# Antibody recognition of archaeal ribosomal protein eL30

Near the C-terminus of eL30, a protein of the archaeal large ribosomal subunit, a loop presents a glutamate. In the complex examined here, both chains of a designed antibody Fv converged on its side chain.

Target sequence: MDIGRELKIAINTGKVYFGVSQAKKAVRKGEAKLVIVAKNCPEKISGARVYEYPGTNVELGTVCGKPFPISAVTIVNEGESKILRLGE

Starting Fv sequences: VH: QVQLVQSGAEVKKPGASVKVSCKASGYTLTSYATHWVRQAPGQGLEWMGYIGNLDSFAKYHQNFKDRVTMTRDTSISTAYMELSRLRSDDTAVYYCARRQDPYSSSGGLAYWGQGTTVTVSS VL: DIVMSQSPSSLSASVGDRVTITCKSSQSLLSKFLGHNDLAWYQQKPGKSPKLLIYWANKLESGVPDRFSGSGSGTDFTLTISSLQPEDFATYYCQQDYDGYTFGQGTKLEIK

Modelled complex:
């Protein structure tokens, strides 16, 4: 799977949050279908399915098309993406 | 309550363009991709592409990539499909469609417009 | 594109018959982590929009009669109508959304 491609599709056809704070909030609300965390994410996310991205928060931010580091990406609605198949 | 209402039938000459509209109600247009599917007379269904919910993100089937443009106007909850350089084999019924409720990650196209007949003749 | 092949292309049957329609994909449609196949079945009557019958190969869409069922996994799938009714004479399409979006060519079910 091309994670960057599927993240781009999820961002543009679904509903995605950025950041650890937003991830924790979405998990508490029961909205999080998947949380993708950078290798250097400073906090553990529990209460939802978690996938560790094989890169730093700088790399994850770049993959999401953002000019800033992103330690966590939360999939609320995958849209037309296949991102929920991560780890198959 | 979810409803997709399409614009009326069109008659076009070869070389012209057609723009079909799809007005969404009962949901927020920008929460789902809008798919376009066509069907030539007596033929099967052919997927053309979709328009996403942010930044006019669209994905087109290779057969239409050079001639199709999908857009939306969120202020009136309407998606559009424009097909240019029409030829006689573009004569078809054109449908807009939306995927099932988000509880399904890969469910089918549950909601369809009524279809728009486009006739291309010389 | 994943190619979807339906069989037969057309079929004649009588009210009350058990009917099966098959669909074969050029590659597996199984999402192993999600545990389902990305395969849908549609019914279309003349002059009408397609109607979703089955999703994930074997899940019945809300409001669809339980005489319709889907089965199969991987590359081989079947739509079954257990006791054919007059309103079931239509064209049936399978569709994959595992990678891209592709319909089968359709199966026309006619009254004998």
């Amino acid at each position: 799977m091309d994670i960057g491609r599927e993240l781009k599709i999820a961002i543009n056809t679904g509903k995605v949050y950025f950041g650890v704070s937003q991830a924790k909030k979405a998990v508490r609300k029961g909205e999080a279908k998947l949380v993708i965390v950078a290798k250097n994410c400073p906090e553990k996310i529990s209460g939802a399915r978690v996938y560790e991205y094989p890169g730093t928060n700088v790399e994850l931010g770049t993959v999401c098309g953002k000019p800033f580091p992103i330690s966590a990406v939360t999939i609320v609605n995958e849209g037309e993406s296949k991102i929920l198949r991560l780890g198959e | 309550q979810v409803q997709l209402v399409q614009s009326g039938a069109e008659v076009k000459k070869p070389g012209a363009s057609v723009k079909v509209s799809c007005k969404a109600s009962g949901y927020t247009l920008t929460s789902y991709a809008t798919h376009w599917v066509r069907q030539a007379p007596g033929q099967g269904l052919e997927w053309m592409g979709y328009i996403g919910n942010l930044d006019s993100f669209a994905k087109y089937h290779q057969n239409f990539k050079d001639r199709v443009t999908m857009t939306r106007d969120t202020s009136i909850s309407t998606a559009y499909m424009e097909l240019s350089r029409l030829r006689s084999d573009d004569t078809a019924v054109y449908y807009c469609a939306r995927r099932q409720d988000p509880y399904s990650s890969s469910g089918g196209l549950a909601y369809w417009g009524q279809g728009t007949t486009v006739t291309v003749s010389s | 594109d994943i190619v979807m092949s339906q069989s037969p292309s057309s079929l004649s049957a009588s009210v009350g018959d058990r009917v099966t329609i098959t669909c074969k994909s050029s590659q597996s449609l199984l999402s192993k982590f999600l545990g389902h196949n990305d395969l849908a079945w549609y019914q279309q009557k003349p002059g009408k929009s397609p109607k979703l019958l089955i999703y994930w190969a074997n899940k019945l869409e809300s409001g669809v009669p339980d005489r319709f069922s889907g089965s199969g996994s991987g590359t081989d799938f079947t739509l079954t109508i257990s006791s054919l009714q007059p309103e079931d004479f239509a064209t049936y399409y399978c569709q994959q959304d595992y990678d891209g979006y592709t319909f089968g060519q359709g199966t026309k079910l006619e009254i004998k």

All structures were generated by computer, and every effect on binding was predicted from them, not measured. Numbering runs sequentially along each chain.

That glutamate, target E80, formed a salt bridge with heavy-chain R99 and hydrogen bonds with heavy-chain H35 and light-chain Y101. CDR-H2 lay against the target helix spanning K8 to T13, while CDR-L1 and CDR-L3 met the target's tail, K82 to E88. Each candidate was compared with its parent, the best design up to that point.

## 1. Light-chain Y98P

With light-chain Y98P in place, the binder was predicted to fall far short of the parent. This CDR-L3 tyrosine had rested against target R85 and hydrogen-bonded to it through both backbone and side chain. The candidate could not be placed reliably on the target. Proline removes the phenol and restricts the backbone, and either effect may have been responsible.

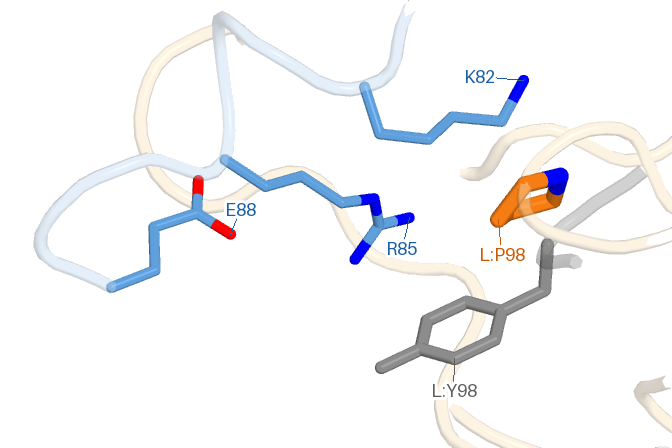
Light-chain Y98P near target K82, R85 and E88, with the old side chain gray, the new one orange and target residues blue. These views use one predicted model apiece and draw its polar contacts as dashes; only those that persist from model to model count as bonds in the text.

## 2. Heavy-chain N53Q and F57D

Heavy-chain N53Q and F57D left the Fv a much weaker predicted binder. Within CDR-H2, N53 had hydrogen-bonded to the backbone of target N12 and T13, and F57 had covered target K8, I9, N12 and T13. No dependable binding geometry emerged. A carboxylate is probably a poor substitute for a ring lying over isoleucine, although the two changes were not separated.

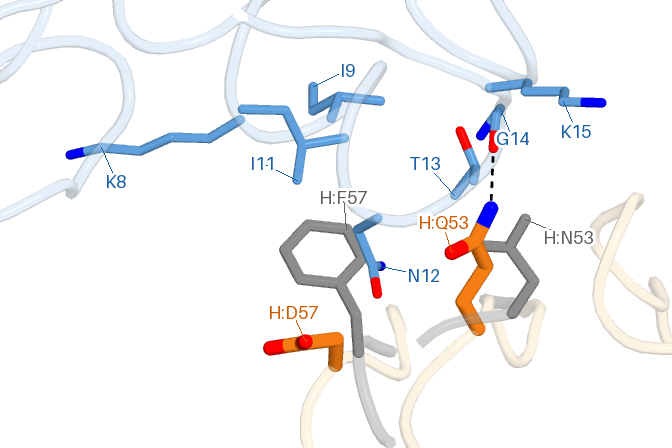
Heavy-chain N53Q and F57D beside target K8, I9 and I11 through K15.

## 3. Heavy-chain N53R and F57L

Modeling suggested that, with heavy-chain N53R and F57L, the binder lost much of its affinity. The arrangement of the complex was again uncertain, so the new contacts were unknown. Leucine retains hydrophobicity but lacks the broad, flat face that phenylalanine had offered the target helix. That was a plausible cause, though this pair alone could not exclude the arginine.

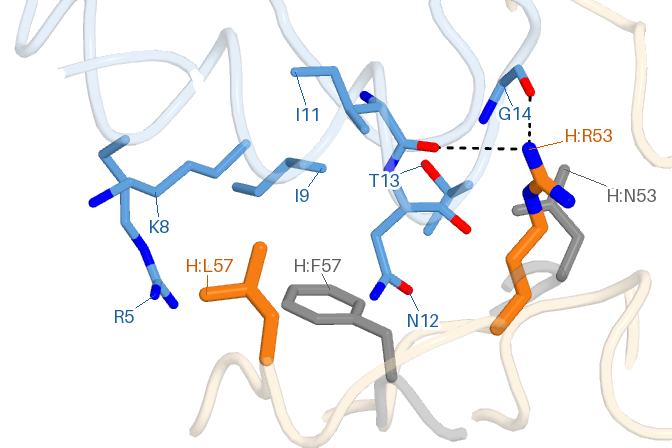
Heavy-chain N53R and F57L with target R5, K8, I9, N12 and T13.

## 4. Light-chain F33K

In terms of predicted binding, light-chain F33K made the Fv superior to the parent. The CDR-L1 phenylalanine had touched target R49 and E88, with a hydrogen bond from its backbone to E88. Lysine preserved these contacts and also lay along target R85 and G87. Its flexible chain may have followed the tail more closely, with the acidic E88 offsetting repulsion from nearby R49. The change was carried forward.

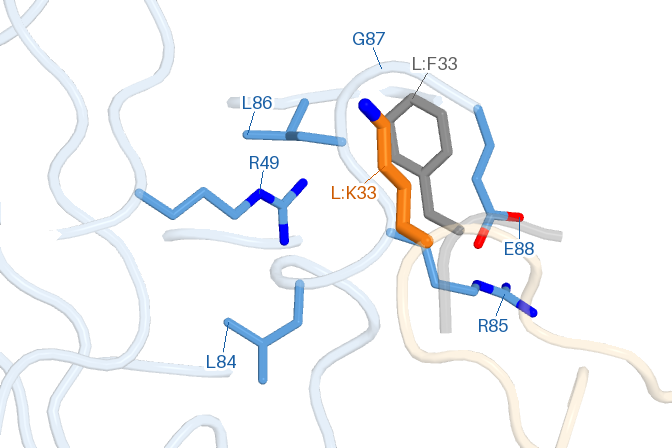
Light-chain F33K beside target R49 and L84 through E88.

## 5. Light-chain L34Y

The light-chain L34Y mutant was expected to bind less avidly than the parent. Leucine had made a nonpolar contact from CDR-L1 to target L84. Tyrosine kept it and added a hydrogen bond to target R49, but neighboring light-chain K33 lost its contact with target R85. Accommodating the ring apparently cost more than the new bond returned.

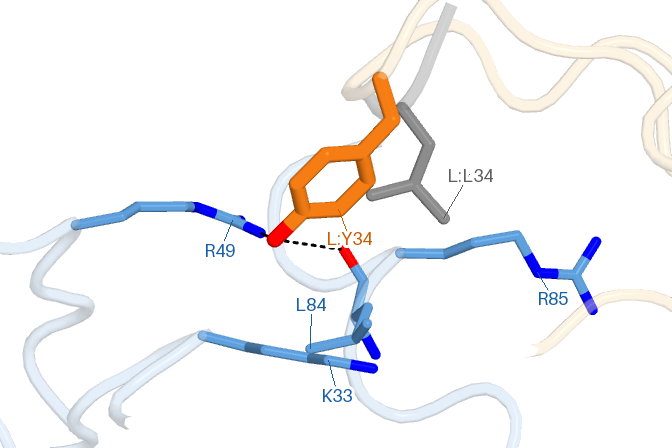
Light-chain L34Y among target residues K33, R49, L84 and R85.

## 6. Heavy-chain N53T and F57N

With heavy-chain N53T and F57N in place, the modeled binder underperformed the parent. Threonine maintained the backbone pairing with target N12, made a further hydrogen bond to that backbone and reached target T13. Asparagine at position 57, however, touched only target N12, giving up K8 and I9.

Elsewhere, heavy-chain S106 gained a hydrogen bond to target E78, and light-chain Y98 lost one to target R85. Reduced coverage of the helix would fit all the F57 replacements, but each had come with a change at position 53.

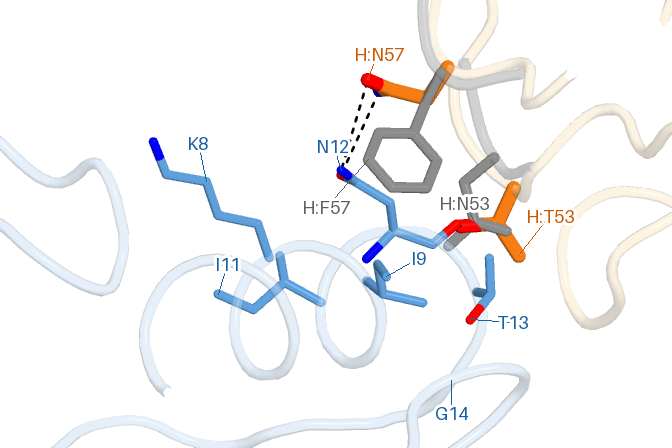
Heavy-chain N53T and F57N against target K8, I9, N12 and T13.

## 7. Heavy-chain S105D

Heavy-chain S105D left the Fv a far weaker binder in the predictions. The CDR-H3 serine had only grazed target K33, and aspartate formed no lasting contact with that lysine or any other target residue. The contacts did not explain so large a loss. One possibility was the cost of holding an unpaired charge near the interface.

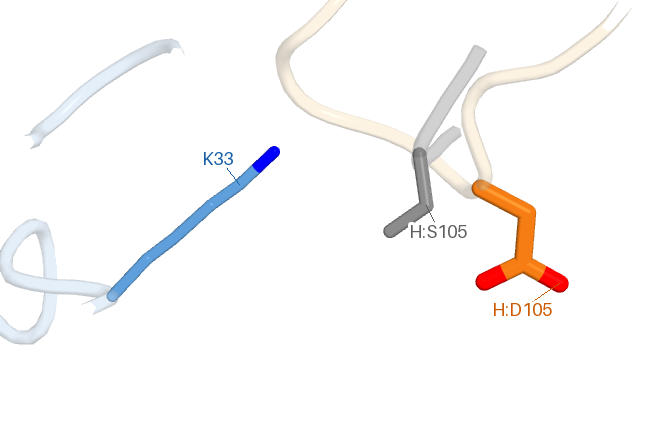
Heavy-chain S105D and target K33.

## 8. Heavy-chain N53K and light-chain K33F

Modeling suggested that, with heavy-chain N53K and the light-chain reversion K33F, the binder roughly retained its affinity. Heavy-chain K53 kept the backbone pairing with target N12 and added hydrogen bonds to the backbone of target I11 and G14. The restored phenylalanine touched target L86 instead of R85, while R85 gained a salt bridge to light-chain D38 and lost a hydrogen bond to light-chain Y98. Gains and losses may have canceled, and the parent was kept.

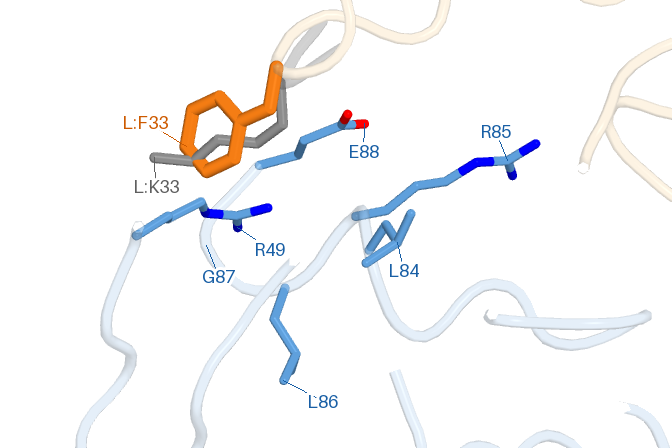
Light-chain K33F with target R49 and L84 through E88.

## 9. Light-chain H36R

For binding the target, light-chain H36R was predicted to make the Fv superior to the parent. The CDR-L1 histidine had no consistent partner, whereas arginine formed a salt bridge with target E78. Its length and stable positive charge probably suited this acidic loop.

Heavy-chain L54 also came against target N12, and heavy-chain S106 hydrogen-bonded to target E78. The side-chain hydrogen bond from light-chain Y98 to target R85 disappeared, suggesting that it was dispensable. H36R joined F33K in the parent.

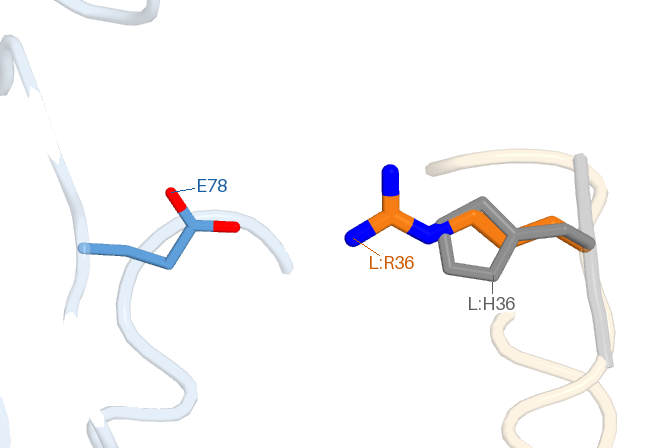
Light-chain H36R and target E78.

## 10. Heavy-chain G52L

The heavy-chain G52L mutant was expected to bind far less avidly than the parent. Glycine in CDR-H2 had only brushed target N12 and T13. Leucine pressed against target I9 and N12, and the Fv shifted position.

New contacts appeared, including a hydrogen bond from heavy-chain D55 to target N12. However, heavy-chain A33 and Y50 came away from target T13, and Y50 also left target E80. The absence of a side chain had probably allowed the close approach on which that packing depended.

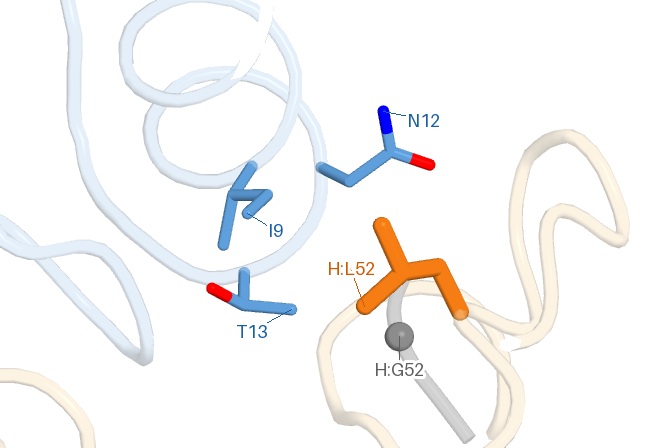
Heavy-chain G52L beside target I9, N12 and T13.

## 11. Heavy-chain R99W and light-chain S31Y

With heavy-chain R99W and light-chain S31Y in place, computed binding fell far below that of the parent. R99 in CDR-H3 had supplied the salt bridge to target E80, and S31 in CDR-L1 had sat against target R85. No trustworthy complex was obtained. Tryptophan cannot replace arginine's charge, and tyrosine needs much more room than serine, so either change could have contributed.

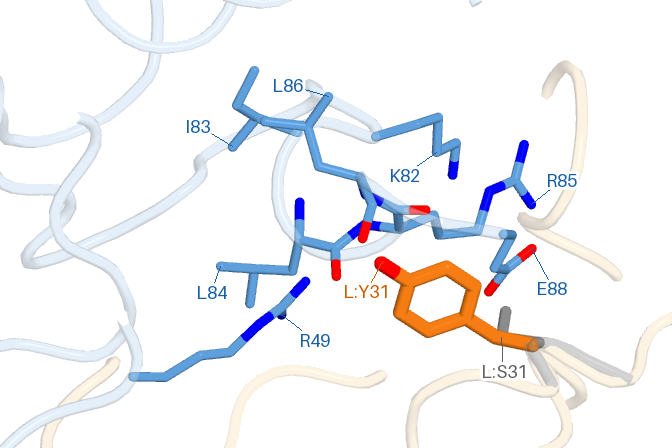
Light-chain S31Y, superimposed on the parent's binding geometry, near target R49, K82 through L86 and E88.

## 12. Light-chain S31Y

Light-chain S31Y alone left the Fv a much weaker predicted binder. Tyrosine contacted target L84 as well as R85 and hydrogen-bonded to their backbone. Yet light-chain K33 lost its hold on target R85, and heavy-chain L54 parted from target N12, suggesting that the bulk disturbed the wider fit. Because this change sufficed for a large loss, the separate cost of heavy-chain R99W remained unknown.

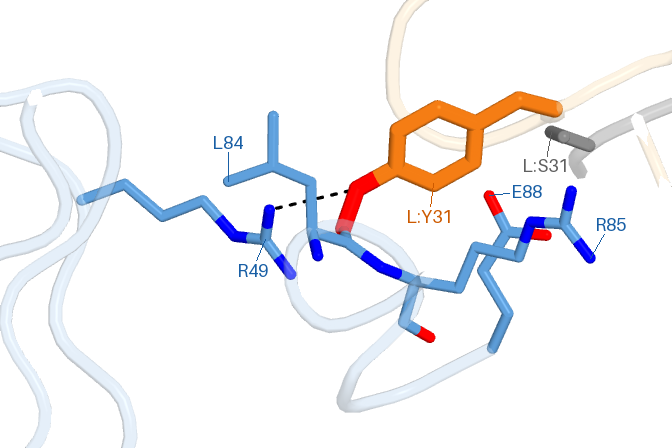
Light-chain S31Y with target R49, L84, R85 and E88.

## 13. Heavy-chain P102N and light-chain S31R

Modeling suggested a steep loss of affinity with heavy-chain P102N and light-chain S31R. The CDR-H3 proline had touched target N77 and accepted a backbone hydrogen bond from target K33, while asparagine kept no persistent contact. Arginine replaced serine's packing against target R85 with a like charge close to it.

Packing was also lost between heavy-chain H35 and target E80, and between light-chain K33 and target R85. A loosened CDR-H3 and a bulky, repulsive CDR-L1 residue were both plausible causes.

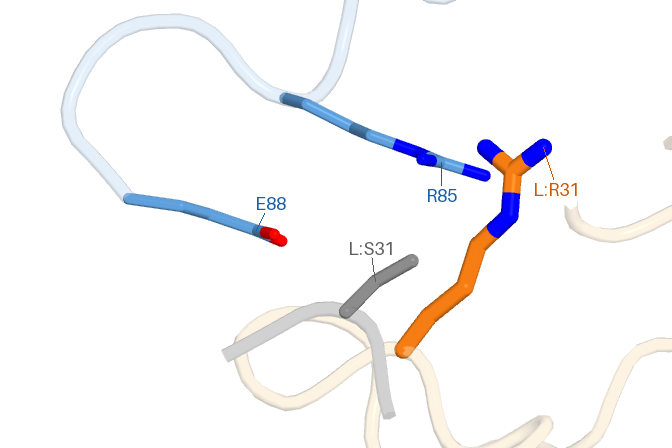
Light-chain S31R near target R85 and E88.

## 14. Heavy-chain N53R

In terms of predicted binding, heavy-chain N53R put the Fv about on par with the parent, which was retained. The backbone pairing with target N12 survived, while the side-chain hydrogen bonds moved from the backbone of target I11 and N12 to that of I11 and G14. This apparently even exchange made F57L the likelier source of the loss in candidate 3, although the parents differed.

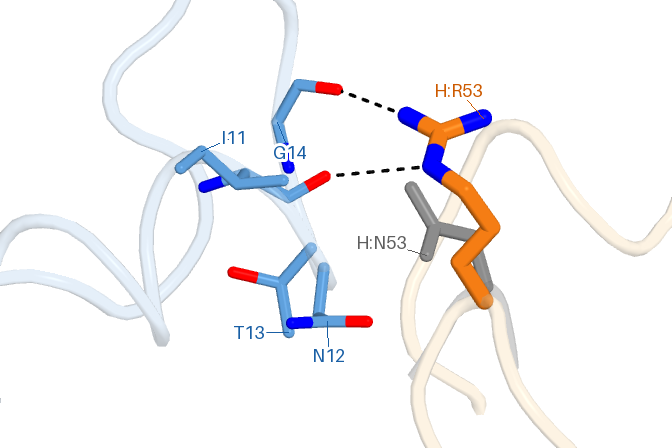
Heavy-chain N53R beside target I11, N12, T13 and G14.

## 15. Heavy-chain A33V

The heavy-chain A33V mutant was expected to bind much as the parent did. Like alanine, valine at this CDR-H1 position fitted against target T13 and E80. Heavy-chain Y103 gained a contact with target K15, but heavy-chain H35 lost its packing against target E80, and heavy-chain P102 lost its hydrogen bond to target K33. The extra methyl groups seemed tolerated without net benefit, and the parent stood.

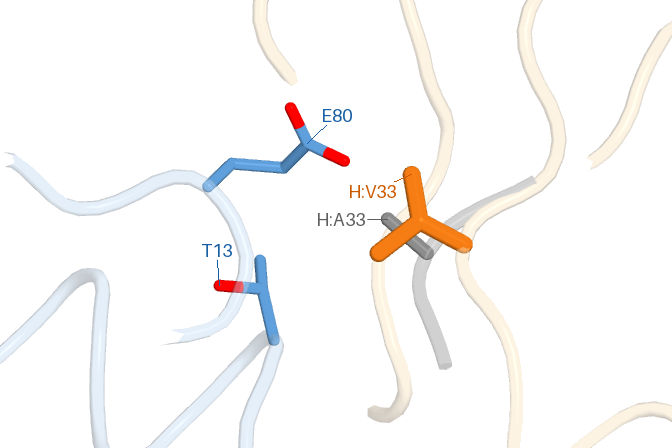
Heavy-chain A33V with target T13 and E80.

## 16. Heavy-chain A33V and N53R

With heavy-chain A33V and N53R together, the binder was predicted to outbind the parent. Valine still met target T13 and E80. Arginine kept the backbone pairing with target N12, lay against T13 and hydrogen-bonded to the backbone of G14.

Heavy-chain Y103 now spread across target G14, K15 and N77. The losses seen with valine alone recurred, and heavy-chain S106 released target E78. Since neither change had helped alone, the gain probably arose from a joint adjustment around T13 that seated CDR-H3 more fully. Both were kept.

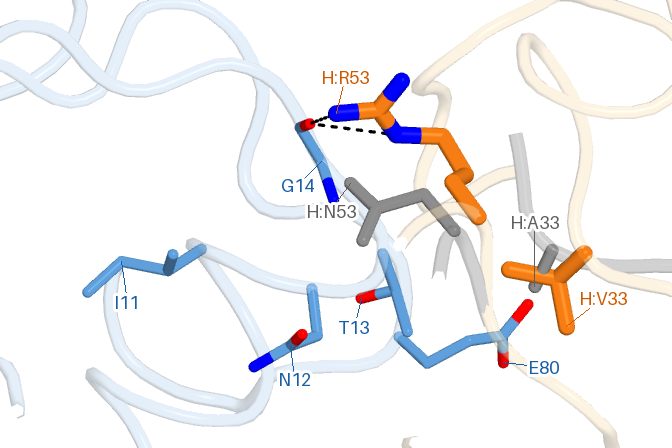
Heavy-chain A33V and N53R with target I11 through G14 and E80.

## The preferred design and its interface

Candidate 16 was the best overall, with far better predicted binding than the start. It combined light-chain F33K and H36R with heavy-chain A33V and N53R.

Final Fv sequences: VH: QVQLVQSGAEVKKPGASVKVSCKASGYTLTSYVTHWVRQAPGQGLEWMGYIGRLDSFAKYHQNFKDRVTMTRDTSISTAYMELSRLRSDDTAVYYCARRQDPYSSSGGLAYWGQGTTVTVSS VL: DIVMSQSPSSLSASVGDRVTITCKSSQSLLSKKLGRNDLAWYQQKPGKSPKLLIYWANKLESGVPDRFSGSGSGTDFTLTISSLQPEDFATYYCQQDYDGYTFGQGTKLEIK

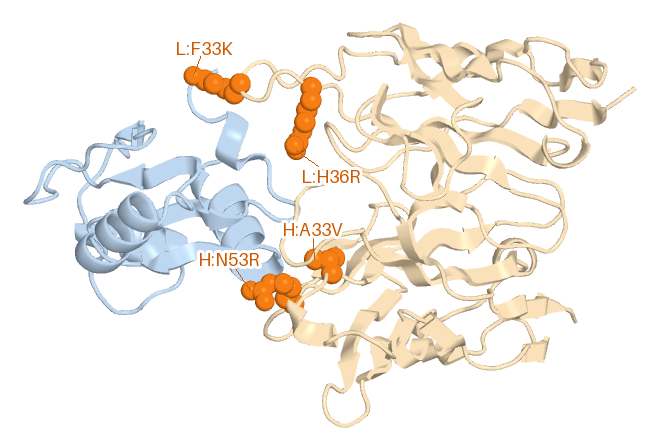
The final complex, with the target pale blue, the binder pale orange and side chains differing from the start as orange spheres.

At the target's acidic loop, the predictions favored cations and hydrogen-bond donors: heavy-chain R99 and H35 with light-chain Y101 for E80, and light-chain R36 with heavy-chain S105 for E78. Around the target's N-terminal helix, they favored aromatic surfaces at heavy-chain 50, 57 and 103, glycine at 52, and valine at 33 paired with arginine at 53. Along the target's tail, they favored a small residue at light-chain 31, lysine at 33, leucine at 34 and tyrosine at 98, with light-chain D38 countering target R85. Several of these preferences rested on modeled contacts rather than isolated changes.

The predictions disfavored bulk at heavy-chain 52 or light-chain 31 and 34, aspartate at heavy-chain 105, proline at light-chain 98 and, less certainly, removal of the heavy-chain F57 ring. An added hydrogen bond did not by itself signal stronger predicted binding, particularly when the side chain making it disturbed its neighbors' packing.